# Fitting a nanobody to a Micromonospora ATP-binding protein

How can one binder suit a surface that is charged in one place, greasy in another, and lined with backbone groups seeking hydrogen bonds? That was the problem posed by this site on an ATP-binding protein from an unclassified Micromonospora, whose sequence here may represent a single domain. All structures and binding changes described here were predicted by computation, not observed.

Target: MTRRPTLYLTVGLPCTGKTTAARRIERERQALRLTKDEWVKALYGPENPSSAQDVIEGRLIQIGLRALELGTNVVLDFGLWSRDERSALRQAAADLGATVELHYFALTAAEQRRRRDLRQAEAPHTTWPMTDEELAGWAATIEIPTPGELDGSEPVDAPPAGFASWDEWRTRRWPPSVA

Starting nanobody: DVQLVESGGGLVQAGGSLRLSCAASGFTIEDSWIYWGRQAPGKGREWVSGIDQDTPSTAYASSVKGRFTISRDNAKNTLYLQMNNLKPEDTALYYCVKVEVVETAFGGVIPVKEYWGQGTQVTVSS

The two are predicted to dock like this:
């Protein structure tokens, strides 16, 4: 009999400690860690093609969901900036009988910049450079979690108008292949 | 002592605009995770829009996205909700909520307590 696995979702902007936490979850909870940025960098080198990232995220989601189905804990370390993305994954995990834990990494802008600078100084070959303008732009884009999302008390949203299921929504958001 | 005092509510015609204010005392709004909620007559409380500490990071309920804008003025220690293109469905008591969080074992945050204001009434006539 396999244990009920947990899907861990790390939510936050770059340089907020999200990936460090994902590595700790991997080690301490025996979870398969799927860090999108590592895969993109491995597959595309110094380039960071935005068009391929959605497909890569979708492929990693499929690996993660299959691992959950087999009884393995999973951490998805993507950022997950939109509520719809988080709802889709919460529903997918629920459909597999898995537990979901959301971990939100909220830092002040000053502390985020400090961590960016330290990371670039310590590991310049494993990260992309990030400007103050990019950090601010991403901060303006993220949909912060609600308290009820974080503590699990809030039911998963219905799919947006025009979608019959979260499975259909996921296929549109994370296409199965590049065009 | 945490206190939240809402103002700016009133009666407005459909399609109109209002700007709500939430004056905070006993804590610094810039250092806080804070949100607007509302409660329509005979309904449960609804989360409307939130803003994270020291960042422009926000979120909006789908029913208000594109029409409402949350902001803060750190010098005045005040949270705002600009409500445009108001609809009768927006009629509710609006209140601001400060969320107290603690750090998880892995460094994320989770909510542990909420502090509520008394609210300000918004009534949108058709």
């Amino acid at each position: 009999m396999t244990r009920r696995p947990t899907l861990y979702l790390t939510v936050g902007l770059p340089c907020t400690g999200k990936t460090t936490a994902a590595r700790r979850i991997e080690r301490e909870r025996q979870a398969l860690r799927l860090t999108k940025d590592e895969w993109v960098k491995a597959l595309y080198g110094p380039e960071n093609p935005s068009s391929a990232q959605d497909v890569i995220e979708g492929r990693l989601i499929q690996i993660g969901l299959r691992a959950l189905e087999l009884g393995t804990n999973v951490v998805l370390d993507f950022g997950l900036w939109s509520r719809d993305e988080r709802s889709a994954l919460r529903q997918a995990a629920a459909d597999l009988g898995a537990t979901v834990e959301l971990h939100y990494f909220a830092l002040t802008a000053a502390e985020q910049r400090r961590r960016r600078d330290l990371r670039q100084a310590e590991a310049p070959h494993t990260t992309w450079p990030m400007t103050d303008e990019e950090l601010a732009g991403w901060a303006a884009t993220i949909e912060i979690p609600t308290p009820g999302e974080l503590d699990g008390s809030e039911p998963v949203d219905a799919p947006p108008a025009g979608f019959a299921s979260w499975d259909e929504w996921r296929t549109r958001r994370w296409p199965p292949s590049v065009a | 002592d945490v206190q939240l005092v809402e103002s700016g509510g009133g009666l407005v015609q459909a399609g109109g605009s209002l700007r709500l204010s939430c004056a905070a005392s006993g804590f610094t709004i810039e250092d806080s995770w804070i949100y607007w909620g509302r409660q329509a007559p005979g309904k449960g409380r609804e989360w409307v829009s939130g803003i994270d500490q020291d960042t422009p990071s926000t979120a909006y309920a789908s029913s208000v996205k594109g029409r409402f804008t949350i902001s803060r003025d750190n010098a005045k220690n005040t949270l705002y909700l600009q409500m445009n293109n108001l609809k009768p469905e927006d009629t509710a008591l609006y209140y601001c909520v400060k969320v107290e969080v603690v750090e998880t074992a892995f460094g994320g945050v989770i909510p542990v307590k909420e502090y509520w204001g008394q609210g300000t009434q918004v009534t949108v006539s058709s």

Numbering runs sequentially along each chain, not by an antibody scheme. In the starting model, the nanobody's CDR3 lay against the target's R24–R29 helix and H103–F105 strand. CDR2 ran along target A139–I144, and CDR1 covered the area around target P147. Every mutation was in the nanobody, and each variant was built on and compared with the current lead, initially the starting design.

## 1. Q53E

Q53E was strongly disfavored by the calculation. The CDR2 glutamine had only grazed target A106, yet with glutamate the model could not place the nanobody reliably. An uncompensated charge near a nonpolar residue may have been costly, but the contacts did not establish a cause.

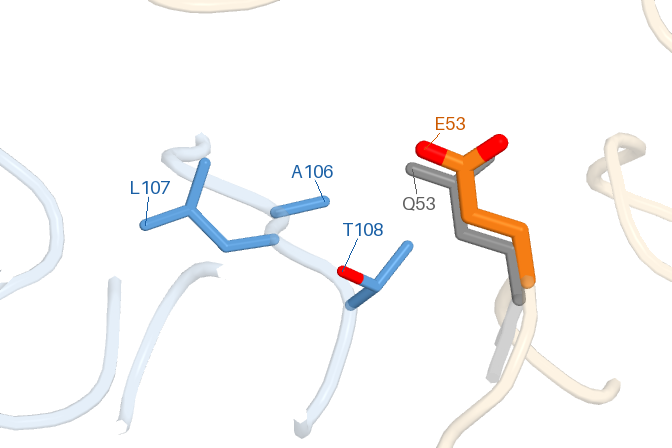
Q53E is shown near target A106, L107 and T108, with the old side chain gray, the new one orange and the target's residues blue. The close-ups each come from a single predicted structure, whose polar contacts are dashed; the description keeps to bonds found in a majority of the models.

## 2. A105E

With A105E, computed binding went up. This CDR3 position kept its backbone hydrogen bond to target R24, and the glutamate added a salt bridge to target R29. A longer, polar side chain apparently suited this charged helix, despite the nearby like charge of target E28 and a lost contact between nanobody V99 and target P147. This variant became the current lead.

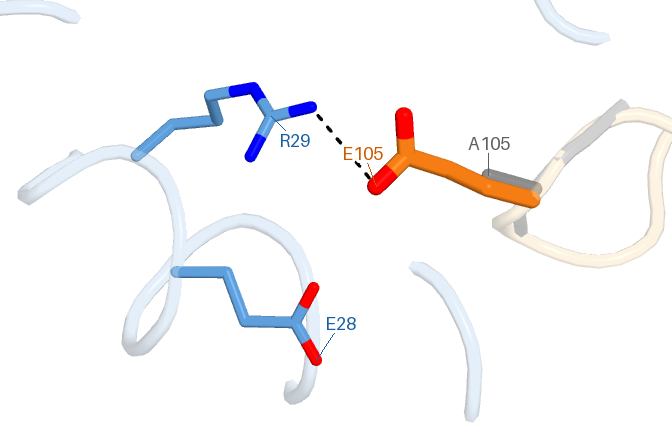
A105E is shown with target E28 and R29.

## 3. S57A+V109L

Predicted binding was weaker for S57A+V109L. In CDR2, serine had hydrogen-bonded to the backbone of target A139; alanine, with no hydroxyl, offered only a bond between backbones. In CDR3, leucine retained the backbone bond to target Y104 but lost valine's packing against it. Either change could have been responsible, and neither was kept.

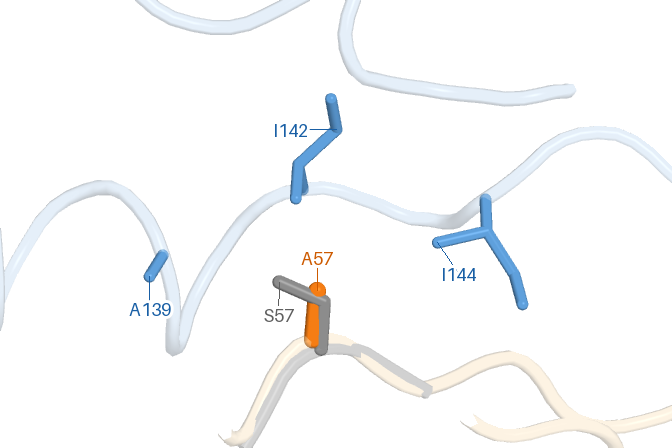
S57A is shown with target A139, I142 and I144.

## 4. G108L

G108L was much less likely to bind, by the model, which found no dependable arrangement for the complex. The CDR3 glycine had brushed target Y104 and F105, just before the nanobody residue that paired with this strand. Leucine may have been too bulky, or unable to adopt the backbone shape that glycine allowed.

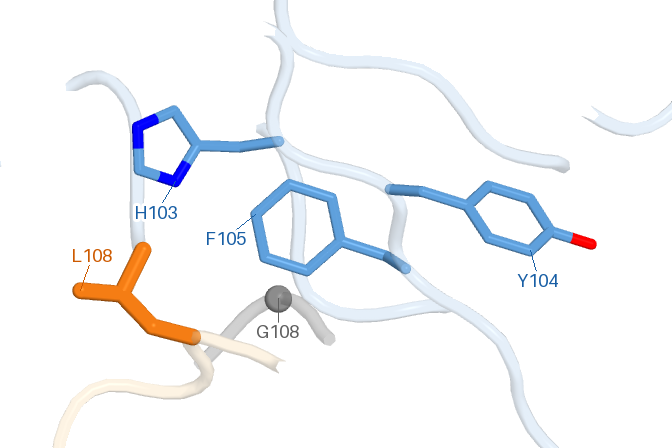
G108L, laid onto the earlier design's position, is shown with target H103, Y104 and F105.

## 5. Q53P

Q53P was expected to reduce affinity sharply. Once again, replacing a glutamine that scarcely met target A106 left no credible complex. Since both a charged residue and a rigid one had this effect, Q53 may have helped maintain the shape of CDR2.

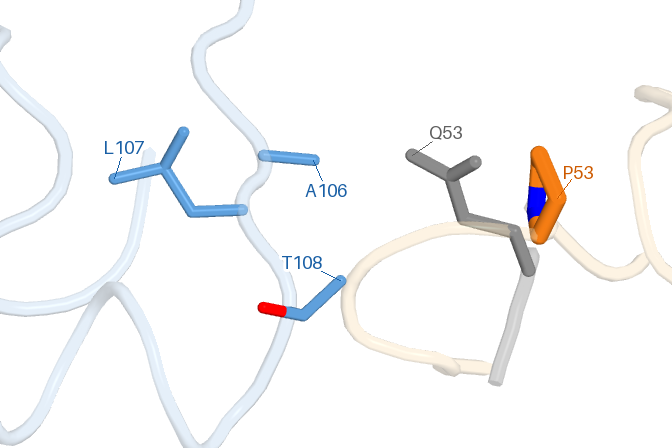
Q53P is shown near target A106, L107 and T108.

## 6. D52F

The calculation favored D52F. The CDR2 aspartate had hydrogen-bonded to target Y104 and rested against both it and target I144. Phenylalanine gave up the bond, kept the packing and also reached target A106. Meanwhile, nanobody W33 traded contact with target Y104 for T146 and P147.

This largely nonpolar patch probably suited an aromatic ring better than a carboxylate, which is costly to strip of water. The current lead now carried A105E+D52F.

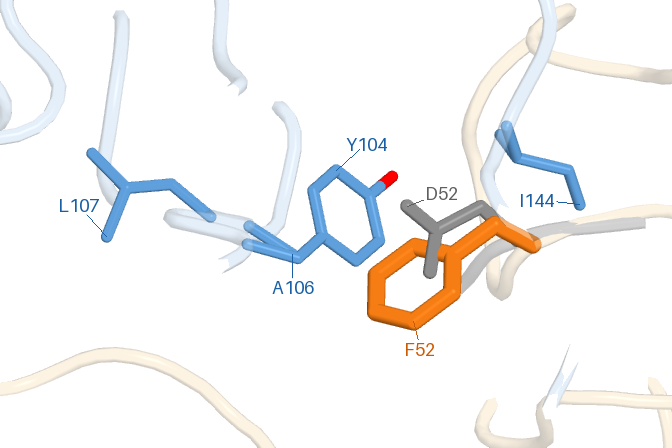
D52F is shown with target Y104, A106, L107 and I144.

## 7. S57R

Computed binding went down steeply with S57R. Arginine found a hydrogen bond to the backbone of target L107 and lay against target I144, but serine's bonds to target A139 vanished. So did the backbone pairing of nanobody T58 with target I144. The long side chain seemed to have pushed CDR2 out of alignment.

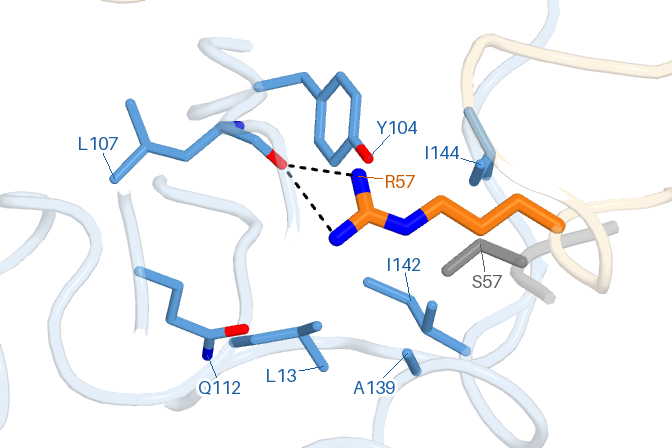
S57R is shown with target L13, Y104, L107, Q112, A139, I142 and I144.

## 8. E105Y

E105Y left predicted binding about the same. Tyrosine kept the backbone bond to target R24 and exchanged the R29 salt bridge for packing and a hydrogen bond with target E28, removing the like-charge pairing. Elsewhere, nanobody D54 gained contact with target A109, while nanobody F106 lost target H103. Gains and losses appeared to balance, and the current lead kept glutamate.

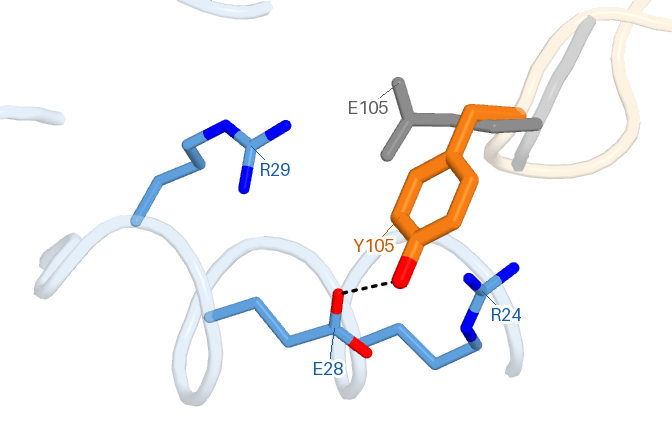
E105Y is shown with target R24, E28 and R29.

## 9. T55I+E105Y

The pair T55I+E105Y was disfavored by the calculation. Tyrosine made the same contacts as before. In CDR2, threonine had skimmed target L107 and A109; isoleucine skimmed target Y104, L107, A139 and I142 without settling firmly against any. The backbone bond from nanobody T58 to target I144 was lost. Because E105Y alone had been neutral, suspicion fell on T55I.

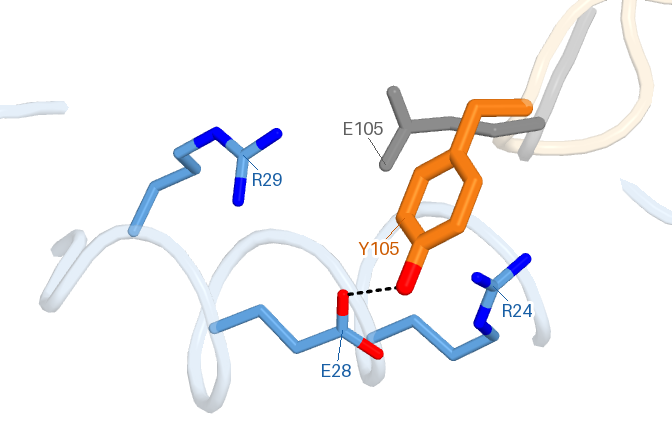
E105Y is shown with target R24, E28 and R29.

## 10. S57N

S57N gave weaker predicted binding. Asparagine leaned on target I142 and I144 but lost serine's hydrogen bonds to target A139, and nanobody D54 lost its bond to the backbone of target A109. Polarity alone was apparently insufficient; serine's short reach seemed to matter too.

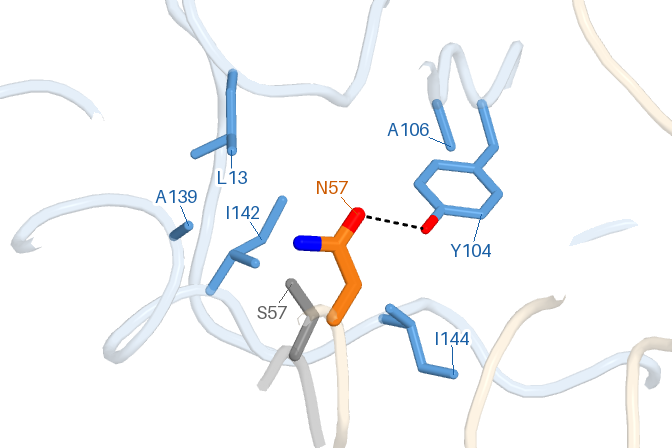
S57N is shown with target L13, Y104, A106, A139, I142 and I144.

## 11. F52E+P56G

F52E+P56G was expected to reduce affinity. Glutamate restored an aspartate-like hydrogen bond to target Y104 but lost target A106, and nanobody W33 shifted from target T146 and P147 back to Y104. Proline had sat against target A139 and A140, whereas glycine made no lasting contact. The result fitted a preference for nonpolar packing along CDR2, though the two effects could not be separated.

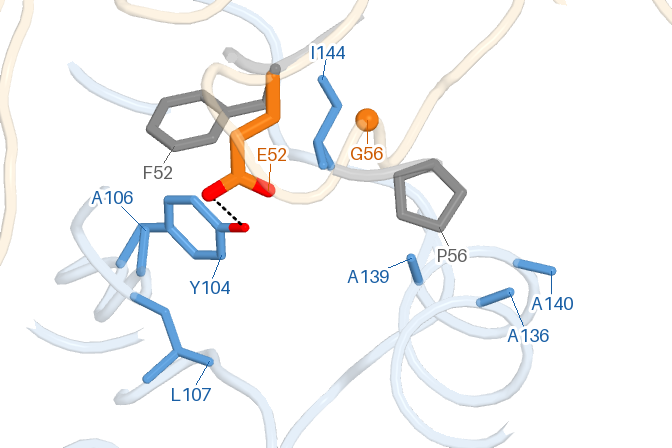
F52E+P56G is shown with target Y104, A106, L107, A136, A139, A140 and I144.

## 12. G107S

By the model, G107S was less likely to bind. The CDR3 glycine had lightly touched target F105, and serine added only a glancing contact with target R24. Farther away, nanobody D54 lost its bond to the backbone of target A109. The local contacts explained little, although the loop may have needed glycine's flexibility.

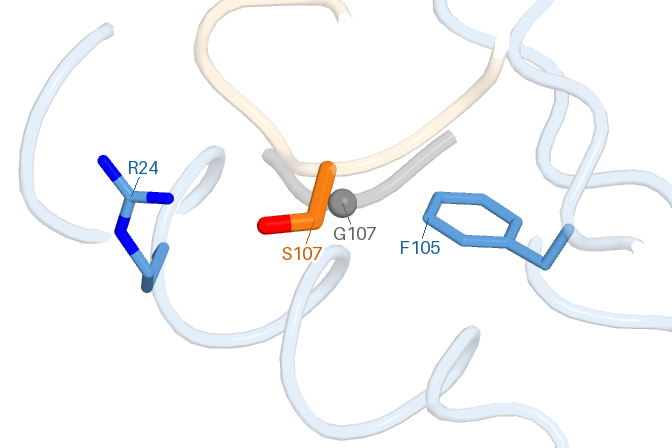
G107S is shown with target R24 and F105.

## 13. E105Q

Computed binding hardly moved with E105Q. Glutamine retained the backbone bond to target R24 while dropping both the attraction to target R29 and the repulsion from target E28. Those effects may have roughly cancelled. As with tyrosine, the salt bridge proved dispensable in the model, and the current lead stayed unchanged.

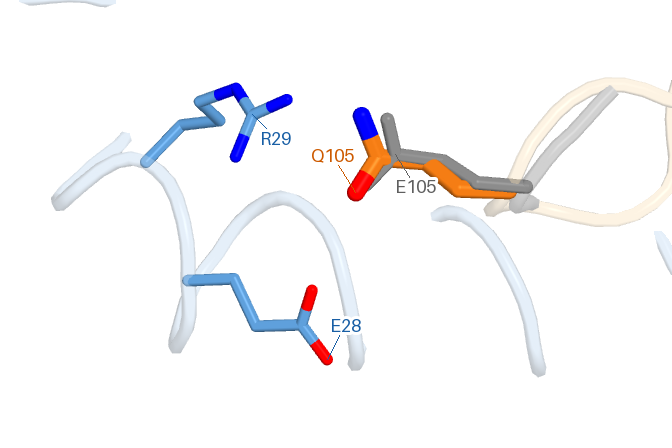
E105Q is shown with target E28 and R29.

## 14. Y35M+V109L

Predicted binding was stronger with Y35M+V109L. In CDR1, tyrosine had contacted target P147, and the more flexible methionine reached T146 as well. Leucine again kept the backbone bond to target Y104 without valine's packing. In the framework, W47 gained target P147 and S62 formed a hydrogen bond to target D157. Nanobody F52 lost target I144, and nanobody A59 lost target E143.

A closer fit around target T146 and P147 was a plausible explanation, but neither mutation was tested alone. Both joined the current lead.

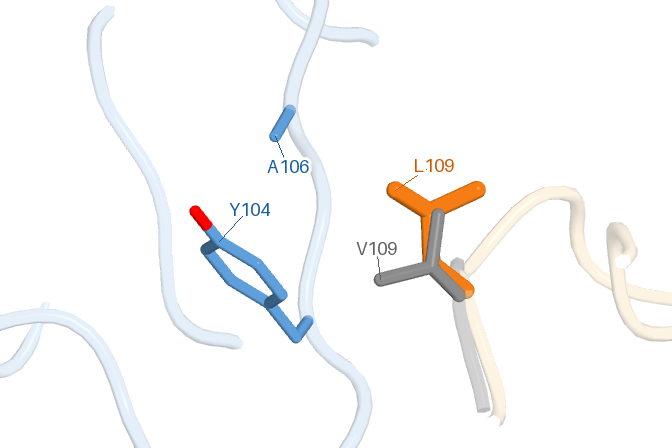
V109L is shown with target Y104 and A106.

## 15. S57A

On its own, S57A lowered computed binding. Alanine again offered target A139 only a bond between backbones, and a new contact from nanobody W33 to target I144 did not compensate. Together with arginine and asparagine, this suggested that the position needed both serine's small size and its hydroxyl.

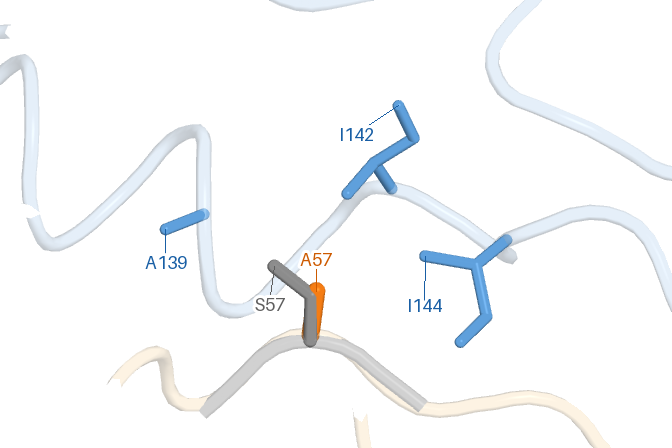
S57A is shown with target A139, I142 and I144.

## 16. S57A+E105A

The calculation disfavored S57A+E105A. Nanobody A57 lost the hydrogen bond to target A139, merely brushing that residue, I142 and I144. Nanobody A105 kept the backbone bond to target R24 but had no charge for R29, while nanobody F52 regained target I144. S57A alone had already been unfavorable, so the share due to E105A was uncertain. Neither was retained.

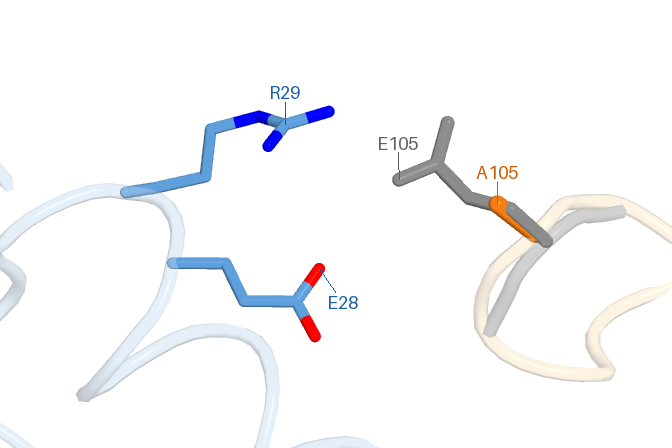
E105A is shown with target E28 and R29.

## What this target wants

The best design was variant 14, carrying Y35M+D52F+A105E+V109L. Its predicted binding was much stronger than that of the starting nanobody, and its interface was modelled with confidence.

Final nanobody: DVQLVESGGGLVQAGGSLRLSCAASGFTIEDSWIMWGRQAPGKGREWVSGIFQDTPSTAYASSVKGRFTISRDNAKNTLYLQMNNLKPEDTALYYCVKVEVVETEFGGLIPVKEYWGQGTQVTVSS

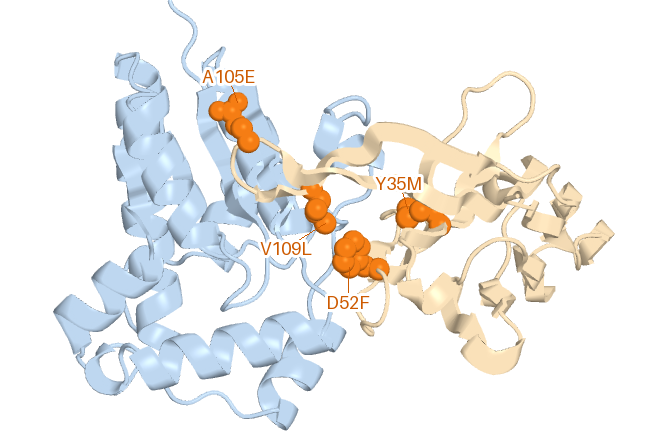
The whole final complex is shown with the target pale blue, the nanobody pale orange and the side chains that differ from the start as orange spheres.

The predictions favored nonpolar cover for the target's nonpolar patches. Nanobody W33, M35, W47, V99 and P111 gathered around target P147, while an aromatic ring at nanobody position 52 covered target Y104 and A106. Nanobody P56 rested on target A139 and A140.

Hydrogen bonds to the target's backbone appeared to align the loops: nanobody D54 with target A109, S57 with A139, T58 with I144, and L109 with Y104. At the charged helix, nanobody F106 lay against target R24, I25 and R29. Beside it, position 105 favored a longer side chain with a polar group, with glutamate, glutamine and tyrosine about equal. Framework S62 and K65 supplied polar partners for target D157 and E143.

The predictions argued against replacing nanobody S57, returning an acid to position 52, and probably placing isoleucine at 55. They also favored keeping Q53, G107 and G108, which made little contact with the target yet were replaced only at a cost to computed binding.